# Swapping side chains in an antibody against acylphosphatase

The target is acylphosphatase from Obtectomera: MMAVNKVNSVTADFEVFGKVQGVFFRKFTQKKALELGLKGWVMNTAQGTVIGQLQGPSTAVDDMKLWLQKVGSPKSKIEKAAFRNEGNIKCCAFRTFEIRK

The starting antibody Fv, with each chain numbered sequentially: VH: QVQLQQSGPRLVRPSQTLSLTCAISGDSVSKLAVLWSWIRQSPSRGLEWLGRTIYYGYWDNDYAVSVKSRITVNPDTSRNQFTLQLNSVTPEDTALYYCARESLLVIPGNDEDYLYWGQGTLVTVSS VL: QSALTQPASVSGSPGQSITISCTGTSSDGGYYTNFNWYQQHPDKAPKVLLYENSKRASGVSSRFSGSKSGNTASLTISGLQAEDQADYHCSSTDSDDLLVFGGGTKLTVL

The two are predicted to dock like this:
């Protein structure tokens, strides 16, 4: 058996709070996700937060979670990032990482 | 020090294409995460952002809804400049046109994280 | 119509303080996080005074100060001088990361 089944593909939903709208947060999120080989999406909410889904190798998702918590876009000021609906997945539901409106 | 030098015609006939160029010195049009924008100003509408180009490792553009069907902003890395094309102009496009630069990255000690403006080019659209 | 509303004009006498407001409408449902302010004298390009709500650009006098509360930004000019007579513009980045400008305010120094 190939080691494909040992590649930990995971999913996580996220919500980021703070100064995260009007600061190019979604564009930098997409850029970072693509650099890490992640699939999913990101969008703004009416409540002033940024939400989305991350899917891919567990190490890349962990790196992205740290980026969403500590780094963000250059002009952003992150107060917190919350993650929900985490779990293992067999294959990604998305073909790329897109910005949703 | 970054400098922006604008050029282009000052008179354009209705239905033609308005084309302006913004030449850059002291920086590169392909510098990561720098916004290169066009803004115009008229007495009736004040300052109006038109669109931009930016390099994120790939090129991306955004345009104002009011002109989105008629506008193109293109980088030119070989000449280190960027251009505005606005198609099918009418007298309502008469305005003072500015190019502008803004960096999205903060670099300690040498960062310009606010808009830097060119000197402006007055373009009149009339018969 | 501008998404950022400024008064059309304000006036003051030398030595006074004046405040110019810039209010974002929430008709698009967005949040305005960072406001910039520009001074424009006749026949000149706008010059940045303040960015990120309250930070002064290089060389800008401390007589210029700024604040933000919700979607409303304020520019305050203290110790008003004749040279302050100009147009003042605000801008911000809307929730779609697009630059928007206020309609501008003409300041007259009497």
């Amino acid at each position: 058996m190939m080691a494909v089944n040992k590649v930990n593909s995971v999913t996580a939903d996220f919500e980021v709070f703070g100064k995260v709208q009007g600061v190019f947060f979604r564009k930098f999120t997409q850029k970072k996700a693509l650099e890490l080989g992640l699939k999913g999406w990101v969008m703004n909410t009416a409540q002033g937060t940024v939400i989305g889904q991350l899917q891919g190798p567990s190490t890349a998702v962990d790196d992205m979670k740290l980026w969403l918590q500590k780094v963000g876009s250059p002009k952003s000021k992150i107060e917190k990032a919350a993650f929900r609906n985490e779990g293992n997945i067999k294959c990604c539901a998305f073909r790329t990482f897109e910005i949703r409106k | 020090q970054v400098q922006l030098q604008q050029s282009g015609p000052r008179l354009v006939r209705p239905s033609q294409t308005l084309s302006l160029t913004c030449a850059i010195s002291g920086d590169s049009v392909s510098k990561l995460a720098v916004l290169w924008s066009w803004i115009r100003q008229s007495p009736s509408r004040g300052l109006e952002w038109l669109g931009r180009t930016i390099y994120y490792g790939y090129w991306d553009n955004d345009y104002a809804v009011s002109v989105k069907s008629r506008i193109t902003v293109n980088p030119d890395t070989s000449r280190n400049q960027f251009t505005l094309q606005l198609n099918s102009v009418t007298p309502e496009d008469t305005a003072l046109y500015y190019c502008a630069r803004e960096s999205l990255l903060v670099i300690p000690g040498n960062d310009e994280d606010y808009l830097y403006w060119g000197q402006g080019t007055l373009v009149t659209v009339s018969s | 119509q501008s998404a950022l509303t400024q008064p059309a004009s304000v006036s003051g006498s030398p030595g006074q303080s004046i405040t110019i407001s810039c209010t974002g409408t929430s008709s698009d449902g967005g949040y305005y996080t960072n406001f910039n302010w520009y001074q424009q004298h006749p026949d000149k390009a706008p010059k940045v005074l303040l960015y990120e709500n309250s930070k002064r650009a290089s060389g800008v006098s401390s007589r210029f100060s700024g604040s933000k509360s919700g979607n409303t930004a304020s520019l305050t000019i203290s110790g008003l001088q004749a040279e302050d007579q100009a147009d003042y513009h605000c801008s911000s980045t809307d929730s779609d990361d697009l630059l928007v400008f206020g309609g501008g305010t003409k300041l007259t120094v009497l």

All structures and binding effects here are computed predictions, with no experimental measurement behind them.

## Trial 1: heavy Tyr58 to Lys, light Asp96 to Asn

Problem: How does the starting design respond to these swaps in CDR-H2 and CDR-L3?

Solution: Predicted affinity falls, and the starting design stays. Heavy Tyr58 hydrogen-bonds to target Gln30, and light Asp96 grazes target Arg26. The variant cannot be placed reliably, so its contacts are unknown. Both swaps shift the charge toward positive, which may suit this lysine- and arginine-bearing surface poorly.

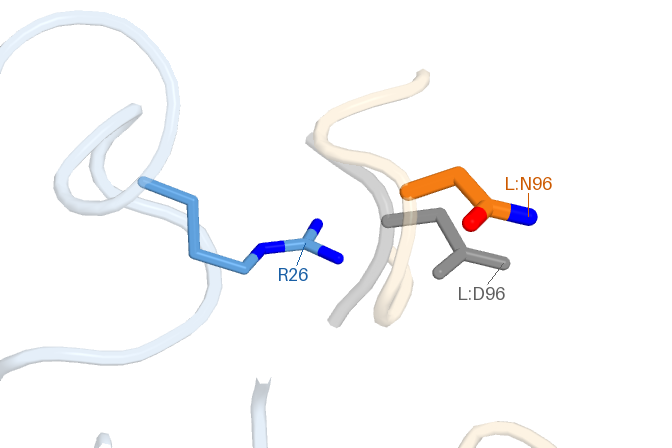
Light Asp96 to Asn near target Arg26, with the old side chain gray, the new one orange and the target blue. In every panel, a dashed line is a polar contact in that particular model; the text counts only contacts that most of the models share.

## Trial 2: light Asp94 to Leu, light Asp96 to Tyr

Problem: What happens when two CDR-L3 acids give way to larger, uncharged side chains?

Solution: The variant scores far below the start and is dropped. Light Asp94 and Asp96 only brush target Gly22 and Arg26, respectively, yet no dependable binding arrangement emerges without them. They may supply useful charge or support the loop's shape.

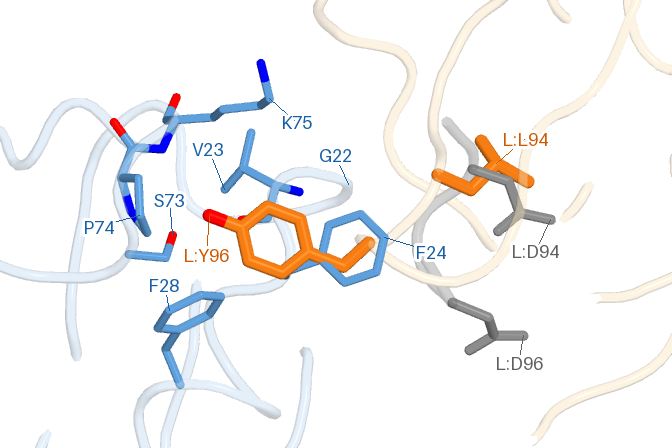
Light Asp94 to Leu and Asp96 to Tyr, overlaid on the earlier pose, with target Gly22, Phe24 and Lys75.

## Trial 3: heavy Leu105 to Ile, light Tyr31 to Ile

Problem: Does placing isoleucine in both CDR-H3 and CDR-L1 help or hurt?

Solution: The pair is predicted to improve binding, giving the best design so far. Light Tyr31 lies against target Gln47 and Gly48 and hydrogen-bonds to the Gln47 backbone, whereas Ile merely skims Gln21 and Gly48. Heavy Ile105 keeps leucine's faint contact with target Pro74 but loses the one with Phe28. These thinner contacts do not explain the gain.

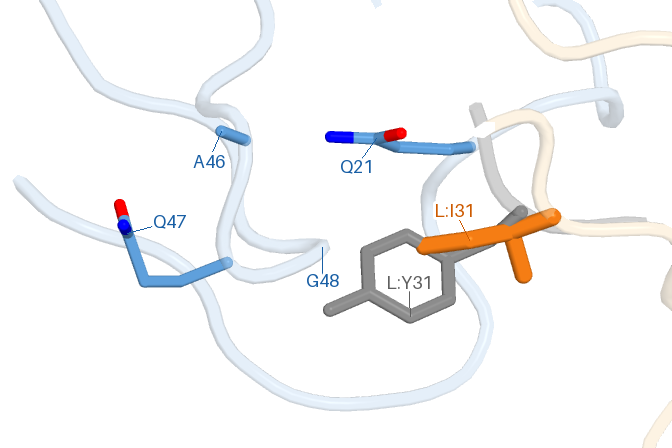
Light Tyr31 to Ile, with target Gln21, Gln47 and Gly48.

## Trial 4: heavy Leu104 to Arg

Problem: What does a long, positive side chain do at this CDR-H3 position?

Solution: By the model, it makes the antibody far less likely to bind, so Leu stays. Heavy Leu104 rests against target Phe24 and Phe28, while the Arg variant has no trustworthy placement. A charge is probably costly to bury against those nonpolar rings.

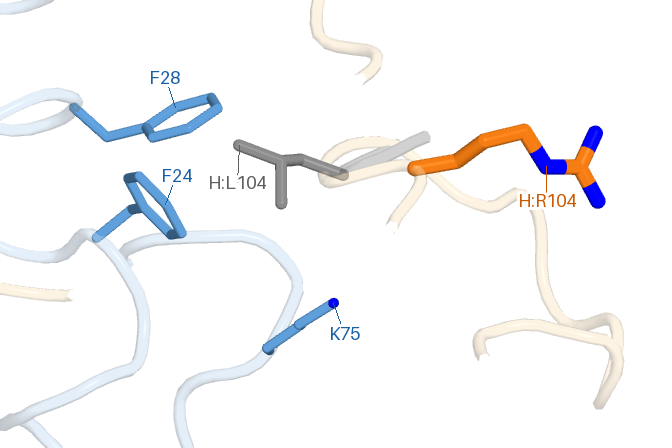
Heavy Leu104 to Arg, with target Phe24, Phe28 and Lys75.

## Trial 5: light Thr93 to Phe

Problem: How does an aromatic ring compare with a small polar side chain in CDR-L3?

Solution: Predicted affinity rises, and the swap is kept. Light Thr93 sits against target Gly22; Phe holds that contact and also reaches Phe24. Elsewhere, heavy Tyr56 gains contact with target Phe28. The larger ring plausibly covers more of this hydrophobic patch.

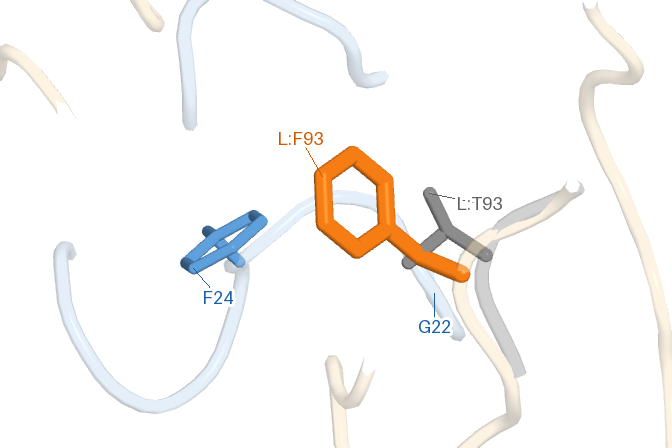
Light Thr93 to Phe, with target Gly22 and Phe24.

## Trial 6: heavy Leu32 to His, heavy Ser103 to Thr

Problem: What follows from a polar ring in CDR-H1 and an extra methyl group in CDR-H3?

Solution: The variant is expected to be a much weaker binder and is set aside. Heavy His32 meets target Lys31 more fully than Leu does, and heavy Thr103, like Ser, hardly reaches target Lys75. Heavy Asp62, in the framework, even gains a salt bridge to target Lys27. The contacts leave the drop unexplained.

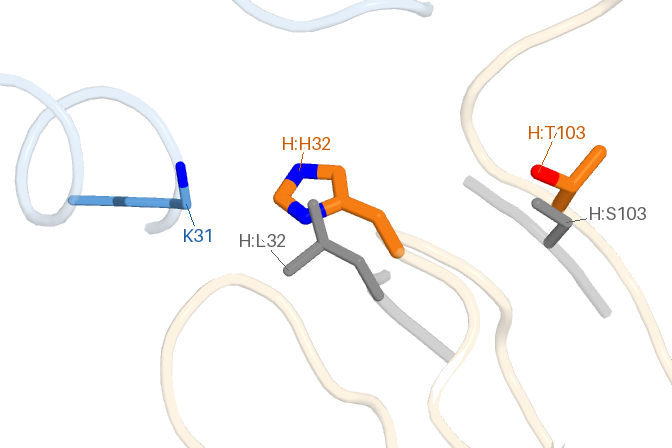
Heavy Leu32 to His and Ser103 to Thr, with target Lys31.

## Trial 7: heavy Ser103 to Gln, light Asp97 to Ile

Problem: How does the design fare with an amide in CDR-H3 and a hydrocarbon in CDR-L3?

Solution: Predicted affinity falls steeply, and neither swap is kept. Light Asp97 hydrogen-bonds to the target backbone at Gly22, Val23 and Phe24, leans on Phe24 and forms a salt bridge with Arg26. Heavy Ser103 only grazes target Lys75. The variant's pose is uncertain. Since an Ile side chain can make none of those polar bonds, it is the likelier cause, though the trial does not isolate it.

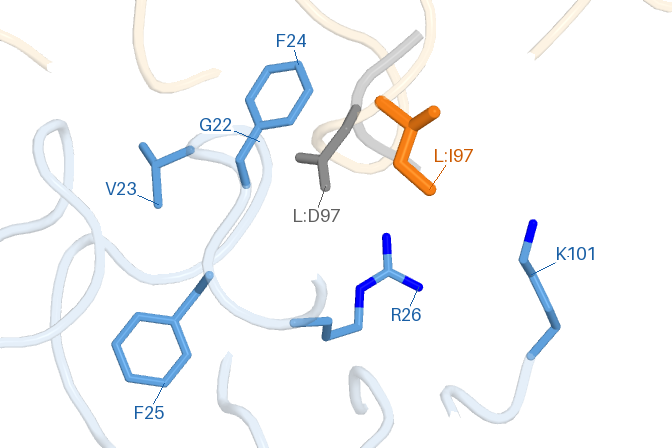
Light Asp97 to Ile, overlaid on the earlier pose, with target Gly22, Val23, Phe24 and Arg26.

## Trial 8: heavy Leu35 to Pro, heavy Tyr56 to Val

Problem: What is the effect of smaller residues in CDR-H1 and CDR-H2?

Solution: Together they are predicted to impair binding severely, and both are discarded. Heavy Leu35 touches target Phe24, and heavy Tyr56 spans target Lys27, Phe28 and Lys31. No reliable complex is found for the variant. Val may be too short, Pro may distort the backbone, or both.

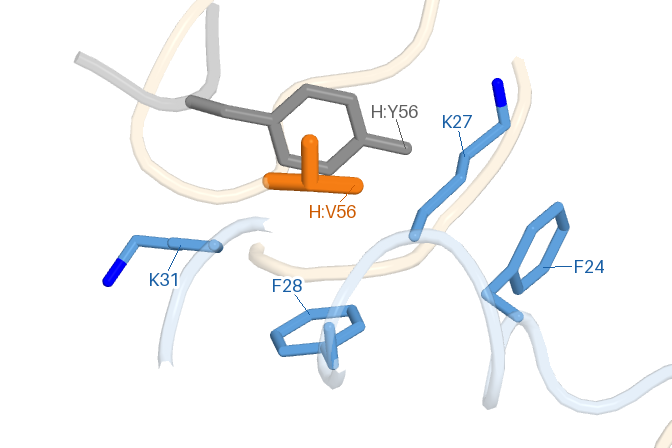
Heavy Tyr56 to Val, with target Phe24, Lys27, Phe28 and Lys31.

## Trial 9: light Asn34 to Arg

Problem: Does a positive charge suit this CDR-L1 position?

Solution: The variant scores far below the best design so far and is dropped. Light Asn34 makes only glancing contact with target Val23 and Lys75. Arg presses against Lys75, bringing two positive charges together, and their repulsion probably outweighs the added packing.

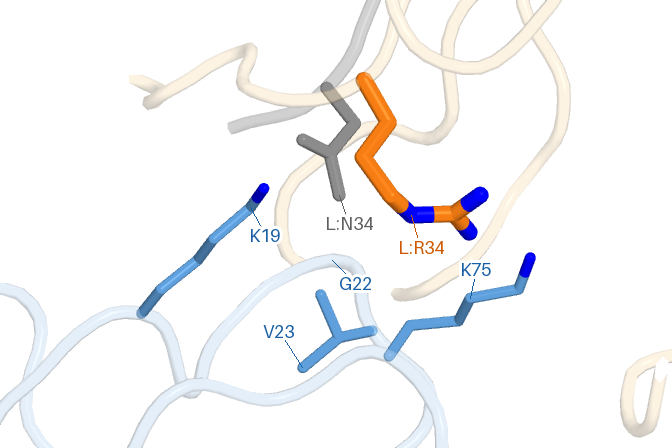
Light Asn34 to Arg, with target Lys19, Val23 and Lys75.

## Trial 10: heavy Asp60 to Trp

Problem: What happens when a large aromatic residue replaces a CDR-H2 acid?

Solution: The antibody is less likely to bind, by the model, so Asp remains. Heavy Asp60 forms a salt bridge with target Lys27. The variant adopts a different pose, with Trp against target Phe94. That contact probably reflects a lost anchor more than a useful addition.

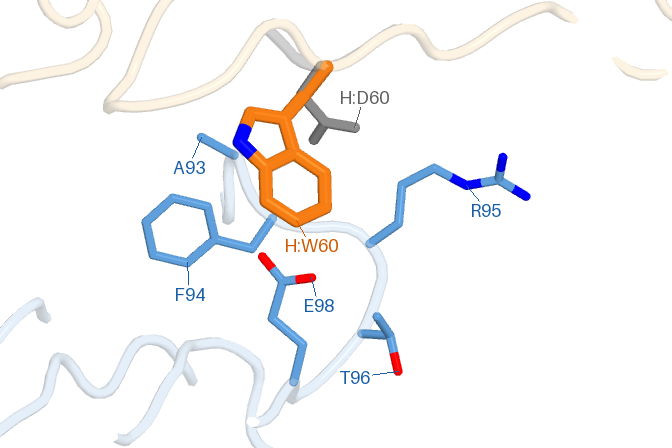
Heavy Asp60 to Trp, with the old binder overlaid on the new pose near target Ala93, Phe94 and Arg95.

## Trial 11: light Asn34 to Asp

Problem: Does a negative charge suit this CDR-L1 position?

Solution: The variant is expected to be a stronger binder and becomes the best design so far. Where Asn only skims target Val23 and Lys75, light Asp34 forms a salt bridge with target Lys19. Heavy Leu104 also gains contact with target Lys75, although heavy Tyr58 loses its hydrogen bond to target Gln30. Asn and Asp are similar in size, so charge is the likely reason.

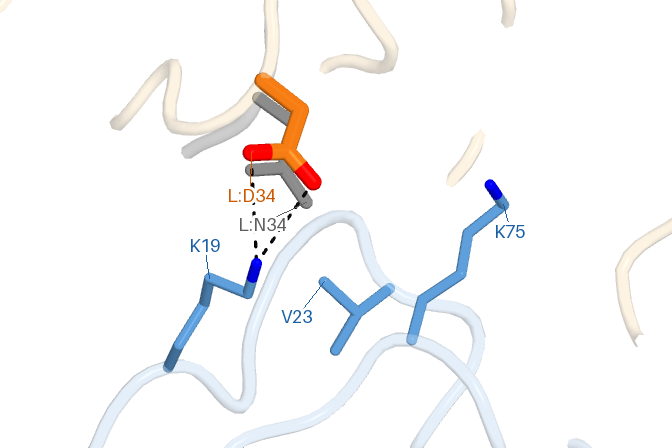
Light Asn34 to Asp, with target Lys19, Val23 and Lys75.

## Trial 12: light Asp34 to Tyr

Problem: How does an aromatic ring compare with the acid at the same position?

Solution: Predicted affinity falls, so Asp is retained. Light Tyr34 lies against target Val23 and Lys75 and hydrogen-bonds to the Lys75 backbone. Light Thr33 also gains contact with target Val23 and a hydrogen bond to the Gln21 backbone. These additions apparently cannot repay the lost salt bridge to target Lys19.

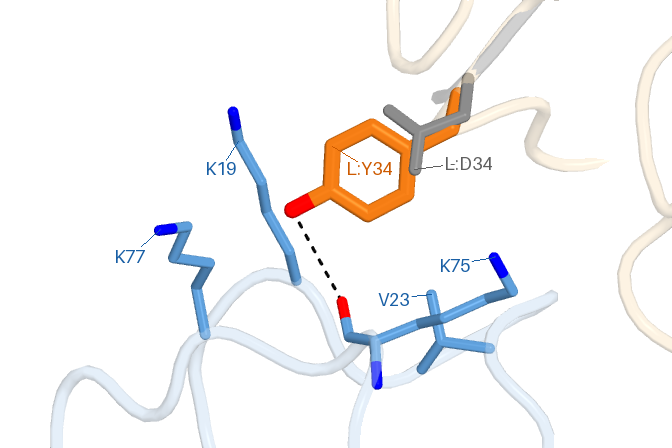
Light Asp34 to Tyr, with target Lys19, Val23 and Lys75.

## Trial 13: heavy Ile54 to Met, light Ile31 to Asn

Problem: What comes of a flexible side chain in CDR-H2 and a polar one in CDR-L1?

Solution: The pair scores above the best design so far, and both carry forward. Heavy Ile54 has no consistent target contact, but Met reaches target Phe24. Light Asn31 still brushes target Gln21 and leaves Gly48, while light Asp97 gains packing against target Gly22. Fuller burial of Phe24 is a plausible cause, but neither swap is tested alone.

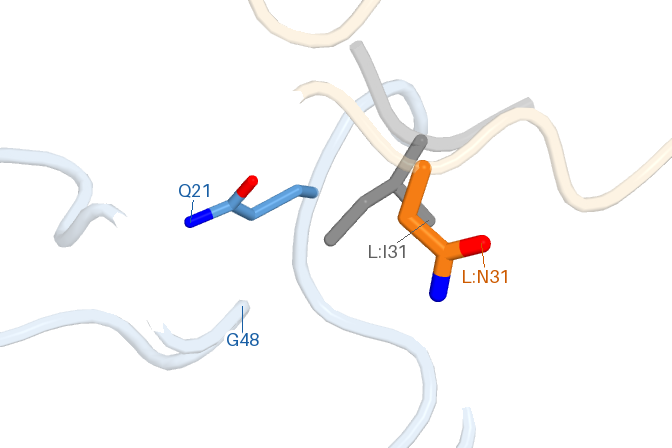
Light Ile31 to Asn, with target Gln21 and Gly48.

## Trial 14: light Phe93 to Gln

Problem: What changes when an amide replaces this CDR-L3 ring?

Solution: The swap is predicted to impair binding, and Phe stays. Light Gln93 keeps the contact with target Gly22 but misses Phe24, just as Thr does. This supports the idea that reaching Phe24 is what makes the ring valuable.

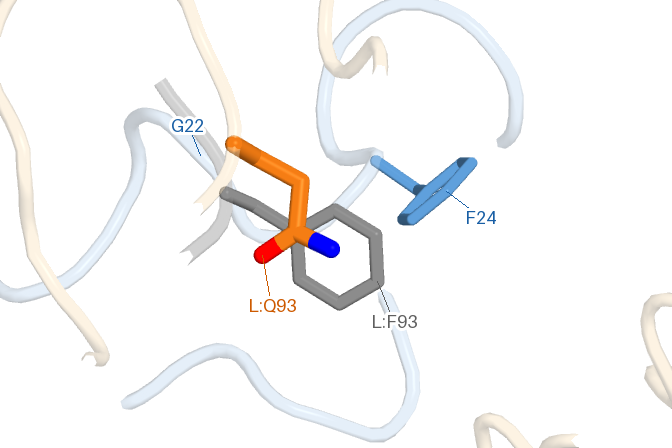
Light Phe93 to Gln, with target Gly22 and Phe24.

## Trial 15: heavy Asp60 to Gln

Problem: How does a neutral, polar side chain perform in place of this CDR-H2 acid?

Solution: Predicted affinity falls sharply, so Asp is kept. The salt bridge to target Lys27 becomes a hydrogen bond, and positive heavy Arg52 now sits close to that lysine. Heavy Met54 loses its contact with target Phe24, as does heavy Tyr56 with target Lys27. The acid may both hold the lysine and offset the arginine's charge, which neither Gln nor Trp can do.

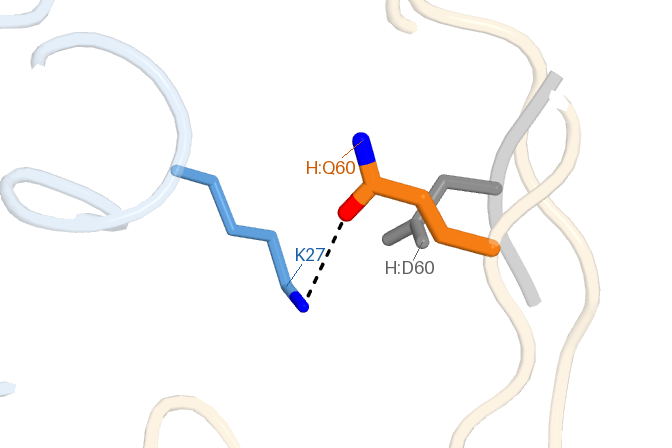
Heavy Asp60 to Gln, with target Lys27.

## Trial 16: heavy Leu104 to Tyr, heavy Val106 to Gln

Problem: Do larger, hydrogen-bonding side chains in CDR-H3 help or hurt?

Solution: The variant is expected to be a weaker binder and is not adopted. Heavy Tyr104 keeps leucine's contacts with target Phe24, Phe28 and Lys75, adds Val23 and Pro74, and hydrogen-bonds to the Val23 and Lys75 backbone. Heavy Gln106 turns a faint contact with target Lys75 into a hydrogen bond. However, heavy Tyr56 loses target Phe28. Crowding or the cost of burying polar groups may outweigh the gains.

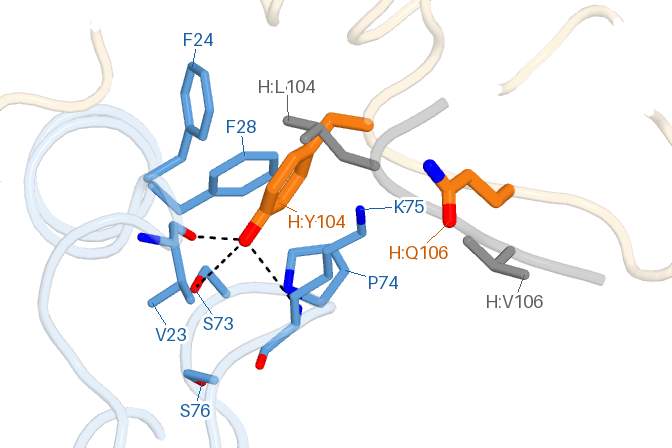
Heavy Leu104 to Tyr and Val106 to Gln, with target Val23, Phe24, Phe28, Pro74 and Lys75.

## Trial 17: light Gly29 to Glu, light Phe93 to Tyr

Problem: What do an acid in CDR-L1 and an extra hydroxyl in CDR-L3 do?

Solution: Predicted affinity is about level, and the best design so far stands. Light Tyr93 meets target Gly22 and Phe24 as Phe does, suggesting that either ring serves. Neither Gly nor Glu at light position 29 holds a lasting target contact, and light Thr33 slips away from target Lys19.

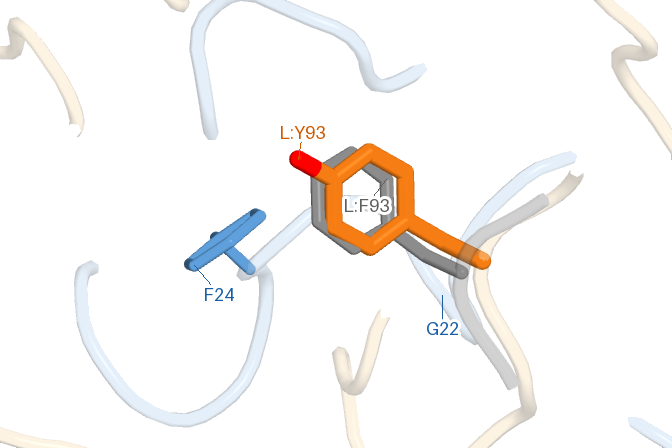
Light Phe93 to Tyr, with target Gly22 and Phe24.

## Trial 18: heavy Tyr56 to Asp, heavy Leu104 to Trp

Problem: How does the design respond to an acid in CDR-H2 and a large ring in CDR-H3?

Solution: By the model, it is much less likely to bind, and both swaps are dropped. Heavy Asp56 touches target Lys31 and bonds to it through its own backbone, but lacks tyrosine's contacts with Lys27 and Phe28. Heavy Trp104 trades target Phe28 for Val23. New salt bridges join heavy Glu102 to target Lys75 and light Asp96 to target Lys101, while heavy Met54, heavy Ile105 and light Thr33 all lose packing. Uncovering target Phe28 may account for part of the loss.

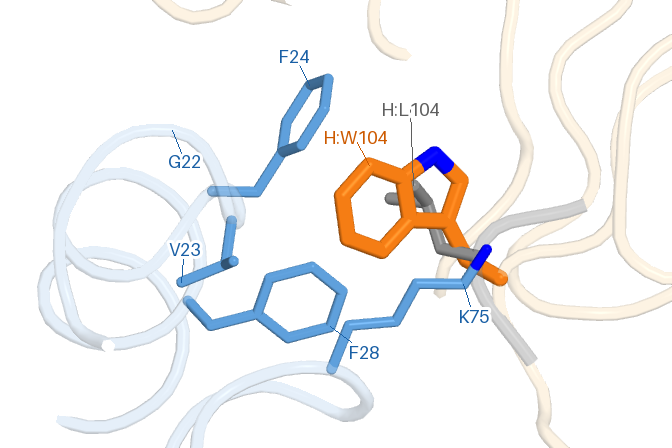
Heavy Leu104 to Trp, with target Val23, Phe24, Phe28 and Lys75.

## What this target wants from a binder

The best design overall comes from trial 13 and scores far above the start, with a confidently predicted interface. It carries heavy Ile54 to Met and Leu105 to Ile, plus light Tyr31 to Asn, Asn34 to Asp and Thr93 to Phe.

Its sequence: VH: QVQLQQSGPRLVRPSQTLSLTCAISGDSVSKLAVLWSWIRQSPSRGLEWLGRTMYYGYWDNDYAVSVKSRITVNPDTSRNQFTLQLNSVTPEDTALYYCARESLIVIPGNDEDYLYWGQGTLVTVSS VL: QSALTQPASVSGSPGQSITISCTGTSSDGGNYTDFNWYQQHPDKAPKVLLYENSKRASGVSSRFSGSKSGNTASLTISGLQAEDQADYHCSSFDSDDLLVFGGGTKLTVL

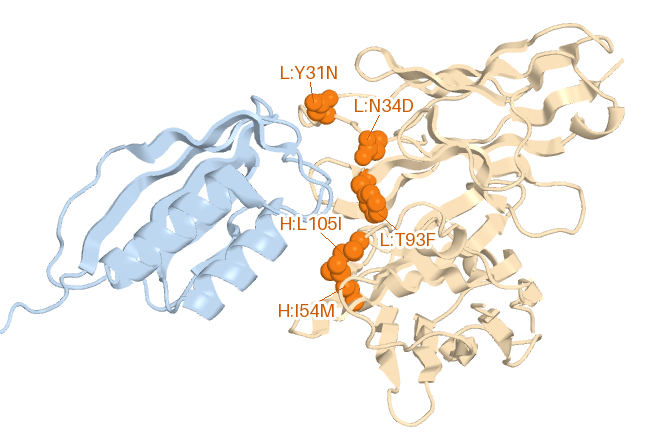
The final complex, with the target pale blue, the binder pale orange and side chains that differ from the start as orange spheres.

The predictions favor a largely hydrophobic cover over target Phe24 and Phe28, built from heavy Leu35, Met54, Tyr56 and Leu104 and a Phe or Tyr at light position 93. Around it they favor acids facing the target's positive residues: light Asp34 for Lys19, heavy Asp60 for Lys27, and light Asp97 for Arg26 and the nearby backbone. Single swaps support heavy positions 60 and 104 and light positions 34 and 93; the rest is inferred from contacts and paired swaps.

The predictions disfavor removing those acids or placing Arg at heavy 104 or light 34. Larger rings at heavy 104, tested only alongside other swaps, also fare poorly. Extra contacts tend not to raise predicted affinity when they cost a salt bridge or the packing around target Phe28.